The target is an EthD family reductase from an Alphaproteobacteria bacterium: MTHAFVVQLHIPAEHEAEFNRVYDTEHFPMLSKVPGVRSAARYRLEHSTVPGMQRYLTIYELDSPDVMKSAAWEKAGAYGDWATNIRPLLTSRHHSVFERIA

The starting binder is a nanobody (VHH) of 122 residues: AVQLQASGGGFVQPGGSLRLSCAASGFTSSIPVMGWFRQAPGKEREFVSAIVVRSGSAYYADSVKGRFTISRDNSKNTVYLQMNSLRAEDTATYYCAAISVSKHDKRVWDYWGQGTQVTVSS

The site is mostly helical. At the start, the binder's CDR2 covers one end: Val52 rests on target Asp24, while Tyr59 lies against target Asn20, Arg21 and Asp24 and hydrogen-bonds to the last. In CDR3, Ile99 meets target Thr25 and Pro29, His104 meets target Pro35, and Val108 sits on target Pro29, Met30 and Tyr79. Target Lys33 forms a salt bridge with binder Asp110 and hydrogen bonds with the backbone of binder His104, Arg107 and Val108.

All structures and binding effects here are inferred by computation, not observed in experiments. Each candidate adds mutations to the working design, the best binder so far. Numbering is sequential along each chain and follows no antibody scheme.

## Candidate 1: S100D/D105L

Binder Ser100 and Asp105, both in CDR3, only graze target Lys33. With the two replaced, computed binding goes up, and this becomes the working design.

Asp100 stays marginal, but Leu105 settles against target Met30, Lys33, Ala72 and Ala76. Binder Val101 gains contact with target Pro29 and Ser32, while binder Ile99 loses target Thr25. Leucine covering a largely nonpolar patch is the likeliest explanation, though the two mutations are not tested separately.

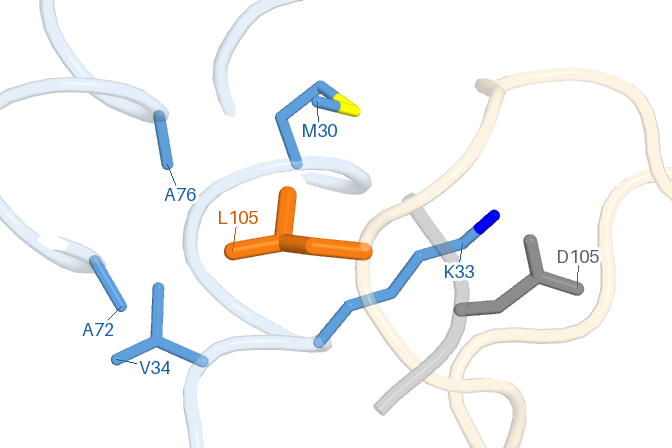
D105L, with the old side chain in gray, the new one in orange, and target Met30, Lys33, Val34, Ala72 and Ala76 in blue. Dashes in these pictures mark polar contacts in a single prediction; some don't hold up in repeat predictions, and the text doesn't count them.

## Candidate 2: D100Y/K103P

Asp100 and Lys103 of the binder each make only glancing contact with target Lys33. Computed binding goes down sharply, and neither mutation is kept.

The binder can no longer be placed reliably on the target, so no contacts explain the loss. Proline restricts the backbone and tyrosine adds bulk, and either could disturb the shape of CDR3.

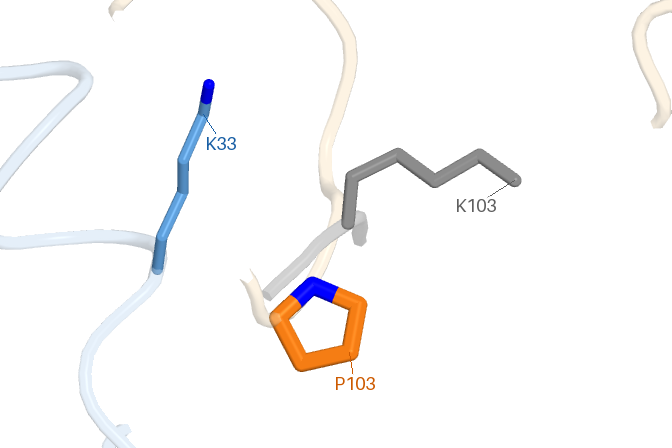
K103P beside target Lys33.

## Candidate 3: V108L

Binder Val108 lies on target Pro29, Met30 and Tyr79, with its backbone hydrogen-bonded to target Lys33. With leucine here, computed binding goes up, and V108L joins the working design.

Leu108 keeps all those contacts and also reaches target Glu26. Elsewhere, binder Tyr59 picks up target Thr25. One extra carbon probably lets the side chain fill this mostly hydrophobic spot more fully without displacing the backbone.

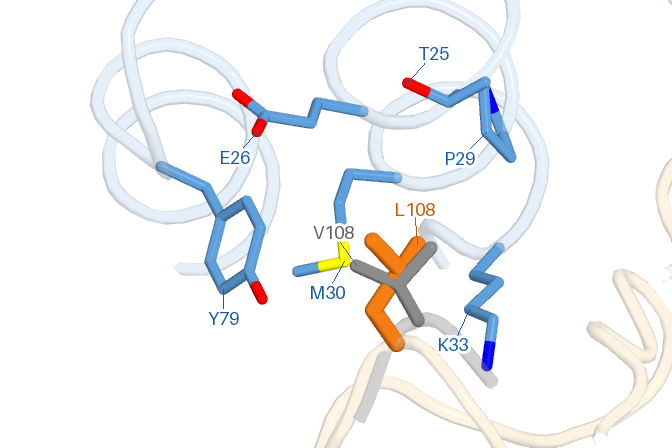
V108L among target Thr25, Glu26, Pro29, Met30, Lys33 and Tyr79.

## Candidate 4: L108Y

Tyrosine now replaces binder Leu108, which touches target Glu26, Pro29, Met30 and Tyr79. Computed binding goes down, so leucine stays.

Tyr108 contacts target Thr25, Glu26 and Tyr79, keeps the backbone bond to Lys33 and adds a hydrogen bond to the backbone of Thr25. However, it leaves target Pro29 and Met30. The ring seems to fit poorly where leucine sits, and a new hydrogen bond need not repay lost nonpolar packing.

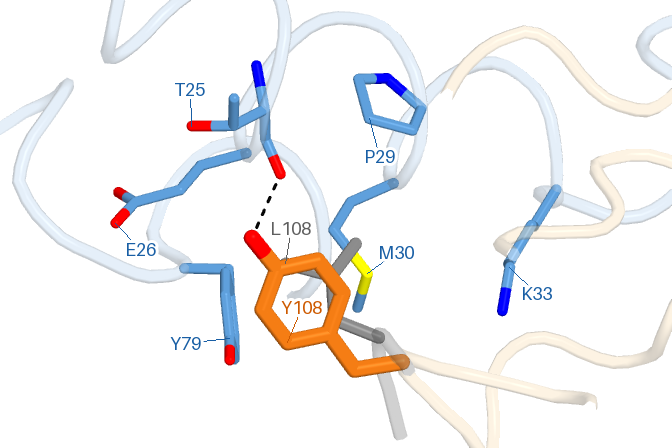
L108Y with target Thr25, Glu26, Pro29, Met30, Lys33 and Tyr79.

## Candidate 5: D110Q

Binder Asp110 forms the salt bridge with target Lys33, and glutamine puts a longer, neutral side chain in its place. Computed binding goes down by a wide margin. The working design keeps Asp110.

Gln110 hardly reaches the lysine. Binder Leu108 also loses its backbone bond to that residue, and binder Leu105 loses target Met30, although binder His104 gains a hydrogen bond to the lysine's backbone. The charge pair probably both attracts the target and positions Lys33 for neighboring interactions.

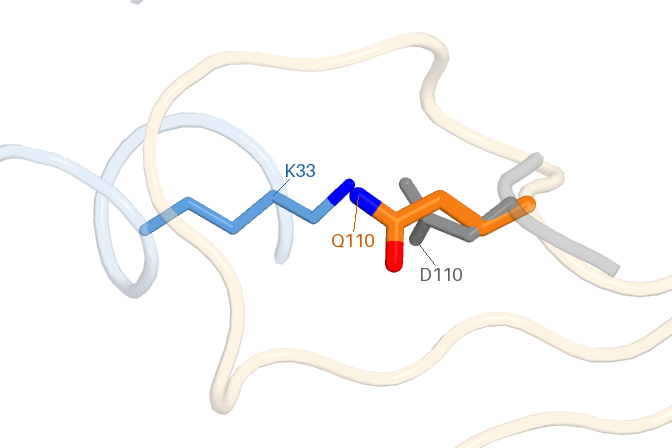
D110Q next to target Lys33.

## Candidate 6: S57G/V101L

In the binder's CDR2, Ser57 brushes target Asp24, and in CDR3, Val101 rests on target Pro29 and Ser32. For this pair of mutations computed binding goes down, and both are dropped.

Gly57 has no consistent contact with the target, while Leu101 touches the same residues as valine did. The contacts say little about the cause. Glycine may loosen CDR2, or leucine may fit less neatly.

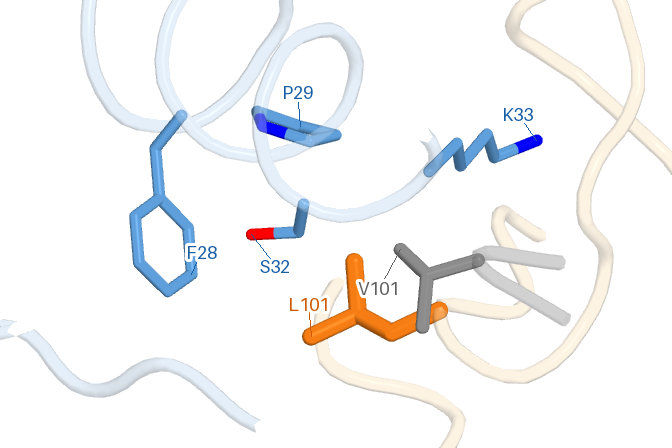
V101L against target Phe28, Pro29, Ser32 and Lys33.

## Candidate 7: I99L/K103R

Binder Ile99 leans on target Pro29, and binder Lys103 skims target Lys33. Both mutations preserve the residue's chemical class. Computed binding goes down steeply, leaving the working design as it is.

The prediction gives no dependable bound arrangement to inspect. Leucine branches farther from the backbone than isoleucine and might support the loop differently, but this candidate alone cannot assign the loss to either mutation.

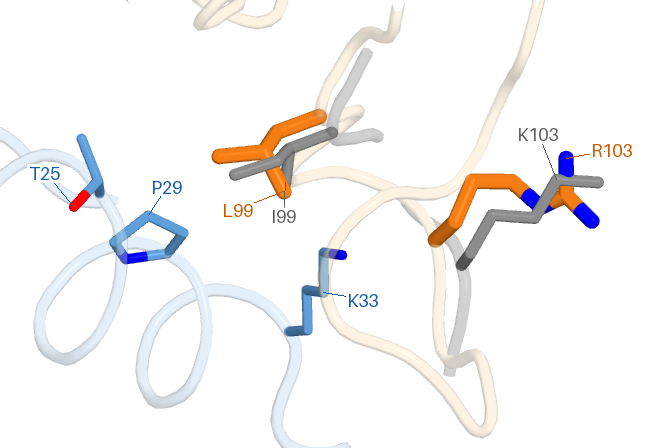
I99L/K103R with target Thr25, Pro29 and Lys33.

## Candidate 8: Y59H/K103Y

Binder Tyr59 spreads over target Asn20, Arg21, Asp24 and Thr25, hydrogen-bonding to Asp24 and the backbone of Asn20. Binder Lys103 scarcely meets target Lys33. When both change, computed binding goes far down, and the candidate is set aside.

His59 retains most of the tyrosine's contacts but loses target Thr25 and the bond to Asn20. Tyr103 now lies on target Pro35. Either the smaller CDR2 footprint or an aromatic ring distorting CDR3 could be responsible.

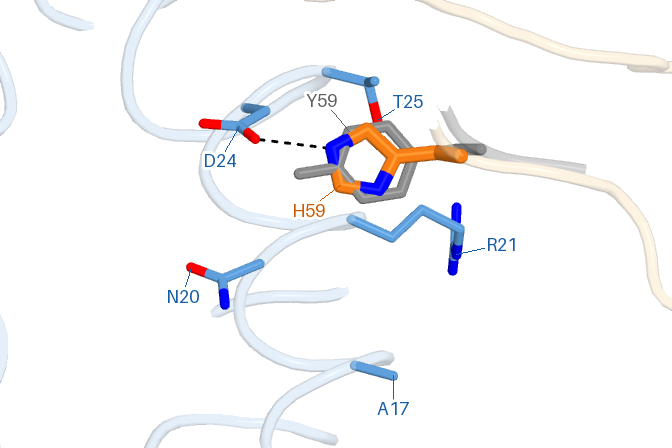
Y59H alongside target Ala17, Asn20, Arg21, Asp24 and Thr25.

## Candidate 9: H104G

In the working design, binder His104 rests on target Pro35 and no longer shows its initial backbone bond to target Lys33. Glycine removes the side chain altogether. Computed binding goes up strongly, and H104G is carried forward.

Gly104 gives up the proline contact and makes a backbone hydrogen bond to target Lys33, while neighboring Leu105 gains target Val34. Glycine allows backbone angles that are costly for other residues, which plausibly lets the loop sit more snugly around the lysine.

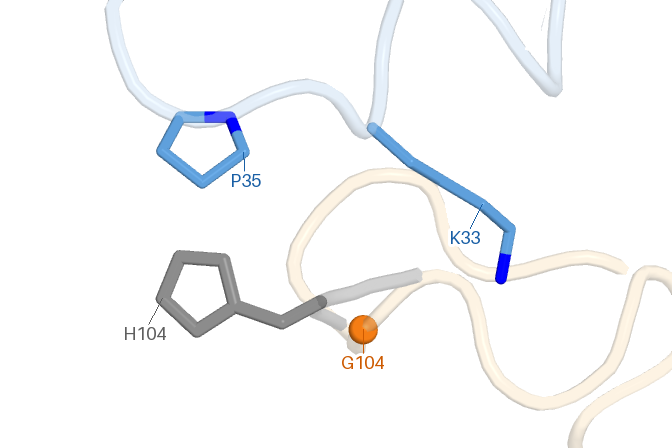
H104G near target Lys33 and Pro35.

## Candidate 10: L108F

Binder Leu108 occupies the patch formed by target Glu26, Pro29, Met30 and Tyr79. With phenylalanine in its place, computed binding goes down heavily, and leucine is retained.

Phe108 keeps these partners and the backbone bond, and also presses against target Thr25 and Lys33, so lost contacts do not explain the result. Since tyrosine also does worse than leucine, an aromatic ring is probably too bulky or rigid here. Touching more residues does not guarantee a better fit.

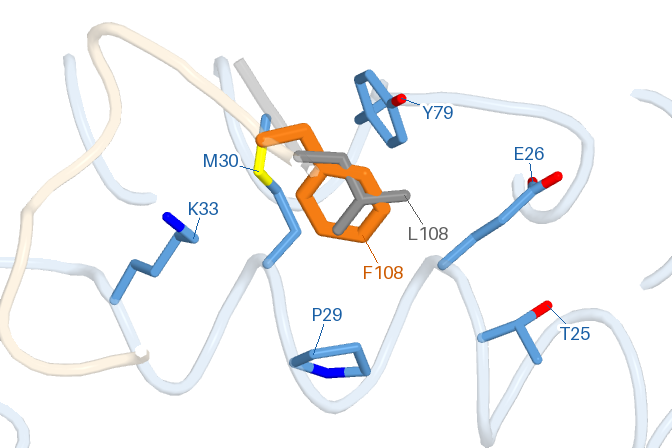
L108F amid target Thr25, Glu26, Pro29, Met30, Lys33 and Tyr79.

## Candidate 11: K103R

Binder Lys103, in faint contact with target Lys33, now changes to arginine on its own. Computed binding holds about level, and the mutation is not adopted.

Arg103 is just as peripheral and carries the same charge. This points to I99L as the likelier cause of the loss in candidate 7, with the caution that the adjacent binder residue 104 is histidine there and glycine here.

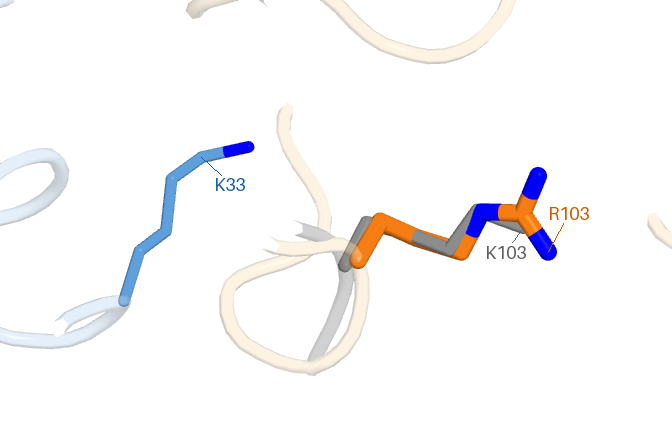
K103R beside target Lys33.

## Candidate 12: V52I

Val52 in the binder's CDR2 sits against target Asp24, and isoleucine extends it by one carbon. There is little change in computed binding, so valine remains.

Ile52 touches the same aspartate and nothing new. Unlike the extra carbon at binder position 108, this one apparently finds no further surface to cover.

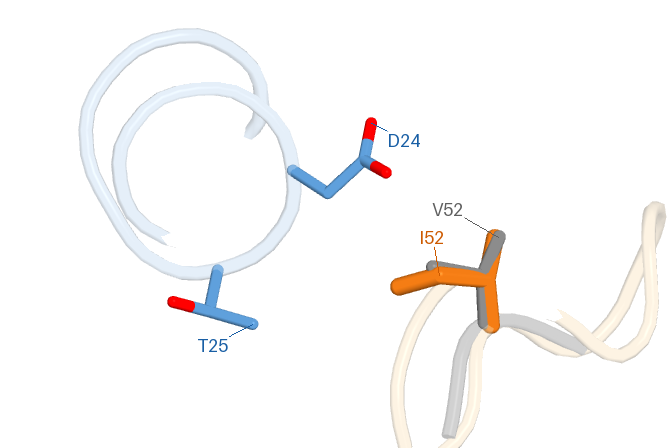
V52I with target Asp24 and Thr25.

## Candidate 13: V101D

Binder Val101 now lies across target Pro29, Ser32 and Lys33. On changing it to aspartate, computed binding goes down a long way, and the working design keeps valine.

Asp101 holds on to target Ser32 alone and forms no salt bridge with the nearby lysine. The proline ring and the lysine's hydrocarbon stem probably favor a nonpolar partner, whereas a carboxylate would shed water here for little return.

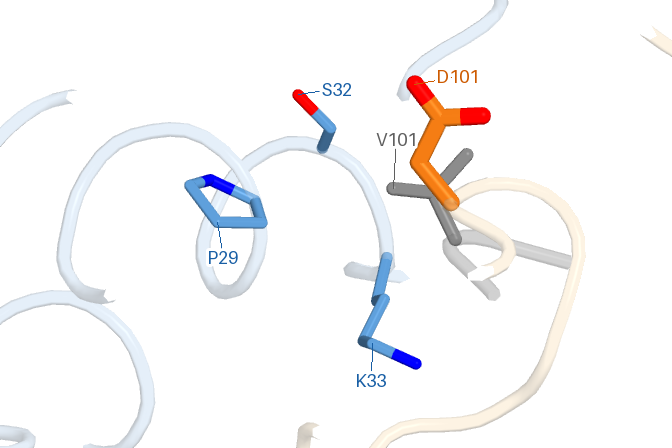
V101D facing target Pro29, Ser32 and Lys33.

## Candidate 14: D110E

Binder Asp110 pairs with the positive charge of target Lys33. Glutamate is also acidic and is one methylene longer. Computed binding goes down sharply, so aspartate stays.

Glu110 makes no stable contact with the target. Glutamine and glutamate are similar in length and both lose the salt bridge, which suggests that charge alone is insufficient and that the acid must be held at aspartate's shorter reach.

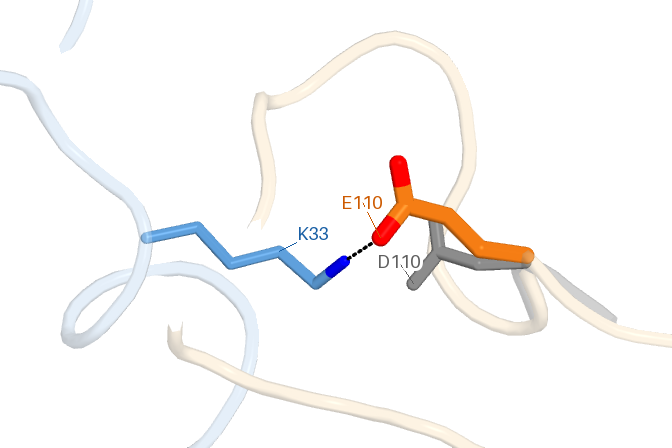
D110E near target Lys33.

## Candidate 15: S57K

Binder Ser57 lies at the fringe of the interface, just touching target Asp24. With lysine there, computed binding is essentially unchanged, and serine is kept.

Lys57 likewise only grazes the aspartate. A flexible, exposed side chain probably stays in water, so placing an opposite charge nearby does not ensure a salt bridge.

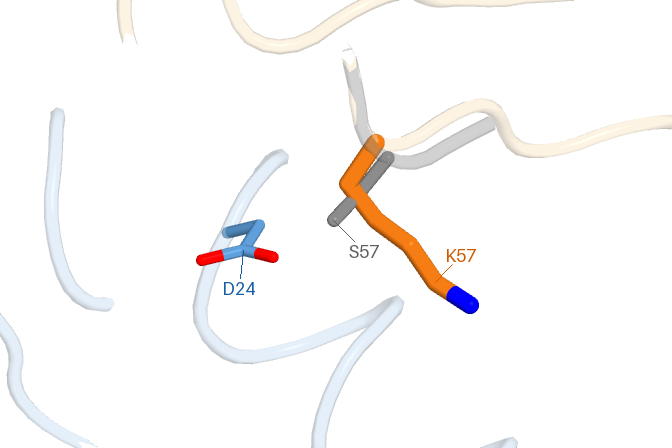
S57K next to target Asp24.

## Candidate 16: Y59H

Histidine alone now replaces binder Tyr59, which covers target Asn20, Arg21, Asp24 and Thr25. Computed binding stays about the same, and the working design retains tyrosine.

His59 still lies against target Asn20, Arg21 and Asp24 and hydrogen-bonds to Asp24. The lost Thr25 contact and Asn20 backbone bond therefore seem to matter little. Suspicion for candidate 8 shifts toward K103Y or the combination, although that candidate also lacks H104G.

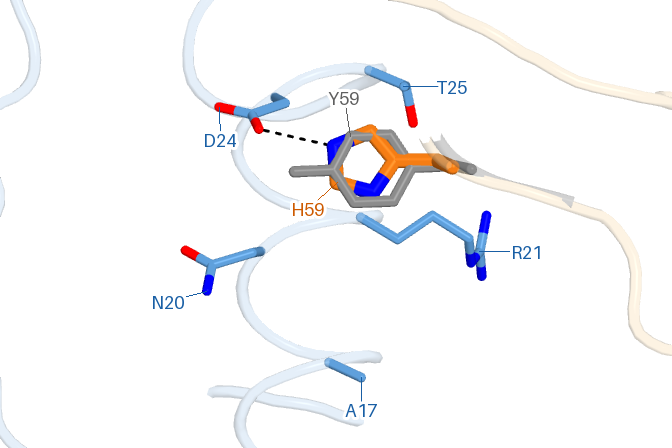
Y59H with target Ala17, Asn20, Arg21, Asp24 and Thr25.

## Candidate 17: L105V

Binder Leu105 nestles among target Met30, Lys33, Val34 and Ala72. Shortening it to valine leaves computed binding roughly where it is, and leucine stays.

Val105 loses target Met30 but keeps the other partners. This patch appears to accept aliphatic side chains of somewhat different sizes.

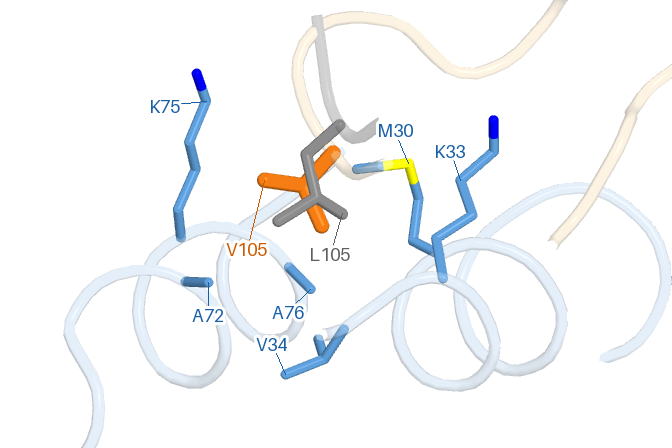
L105V among target Met30, Lys33, Val34, Ala72, Lys75 and Ala76.

## The final design and what the target favors

The best design is candidate 9, which carries S100D/H104G/D105L/V108L and has far better computed binding than the start.

Its sequence is: AVQLQASGGGFVQPGGSLRLSCAASGFTSSIPVMGWFRQAPGKEREFVSAIVVRSGSAYYADSVKGRFTISRDNSKNTVYLQMNSLRAEDTATYYCAAIDVSKGLKRLWDYWGQGTQVTVSS

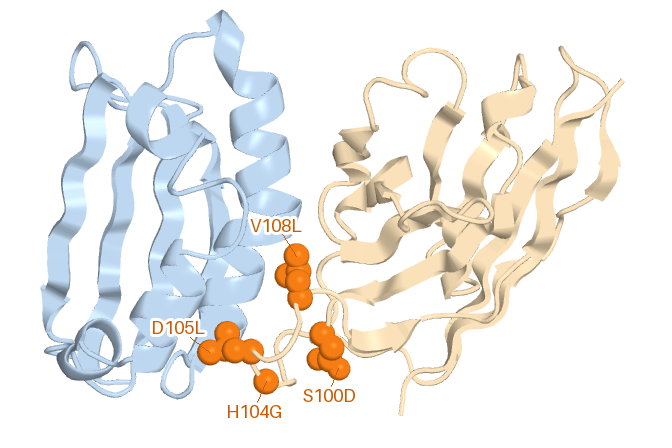
The whole final complex, with the target in pale blue, the binder in pale orange and the side chains that differ from the start as orange spheres.

The final interface is predicted with confidence and centers on target Lys33. The binder's CDR3 surrounds it with backbone hydrogen bonds from Asp100, Gly104, Arg107 and Leu108, and a salt bridge from Asp110. The predictions favor aspartate at 110 over both glutamine and glutamate, and glycine over histidine at 104.

Around that lysine, they favor aliphatic side chains of modest size. Leucine does best at binder position 108, over target Pro29, Met30 and Tyr79. Leucine or valine serves at 105, against target Val34 and Ala72. Valine suits 101, and isoleucine is the safer choice at 99, both resting on target Pro29. In CDR2, tyrosine or histidine at 59 supplies a ring that hydrogen-bonds to target Asp24, and valine or isoleucine serves at 52.

The predictions argue against aromatic rings at binder position 108, a negative charge at 101 and a longer side chain at 110. Less certainly, because they appear only in pairs, they also argue against S57G, I99L, D100Y, V101L, K103P and K103Y. Overall, they favor a binder whose backbone fits closely around target Lys33, with one short acid to meet its charge and compact nonpolar side chains on either side.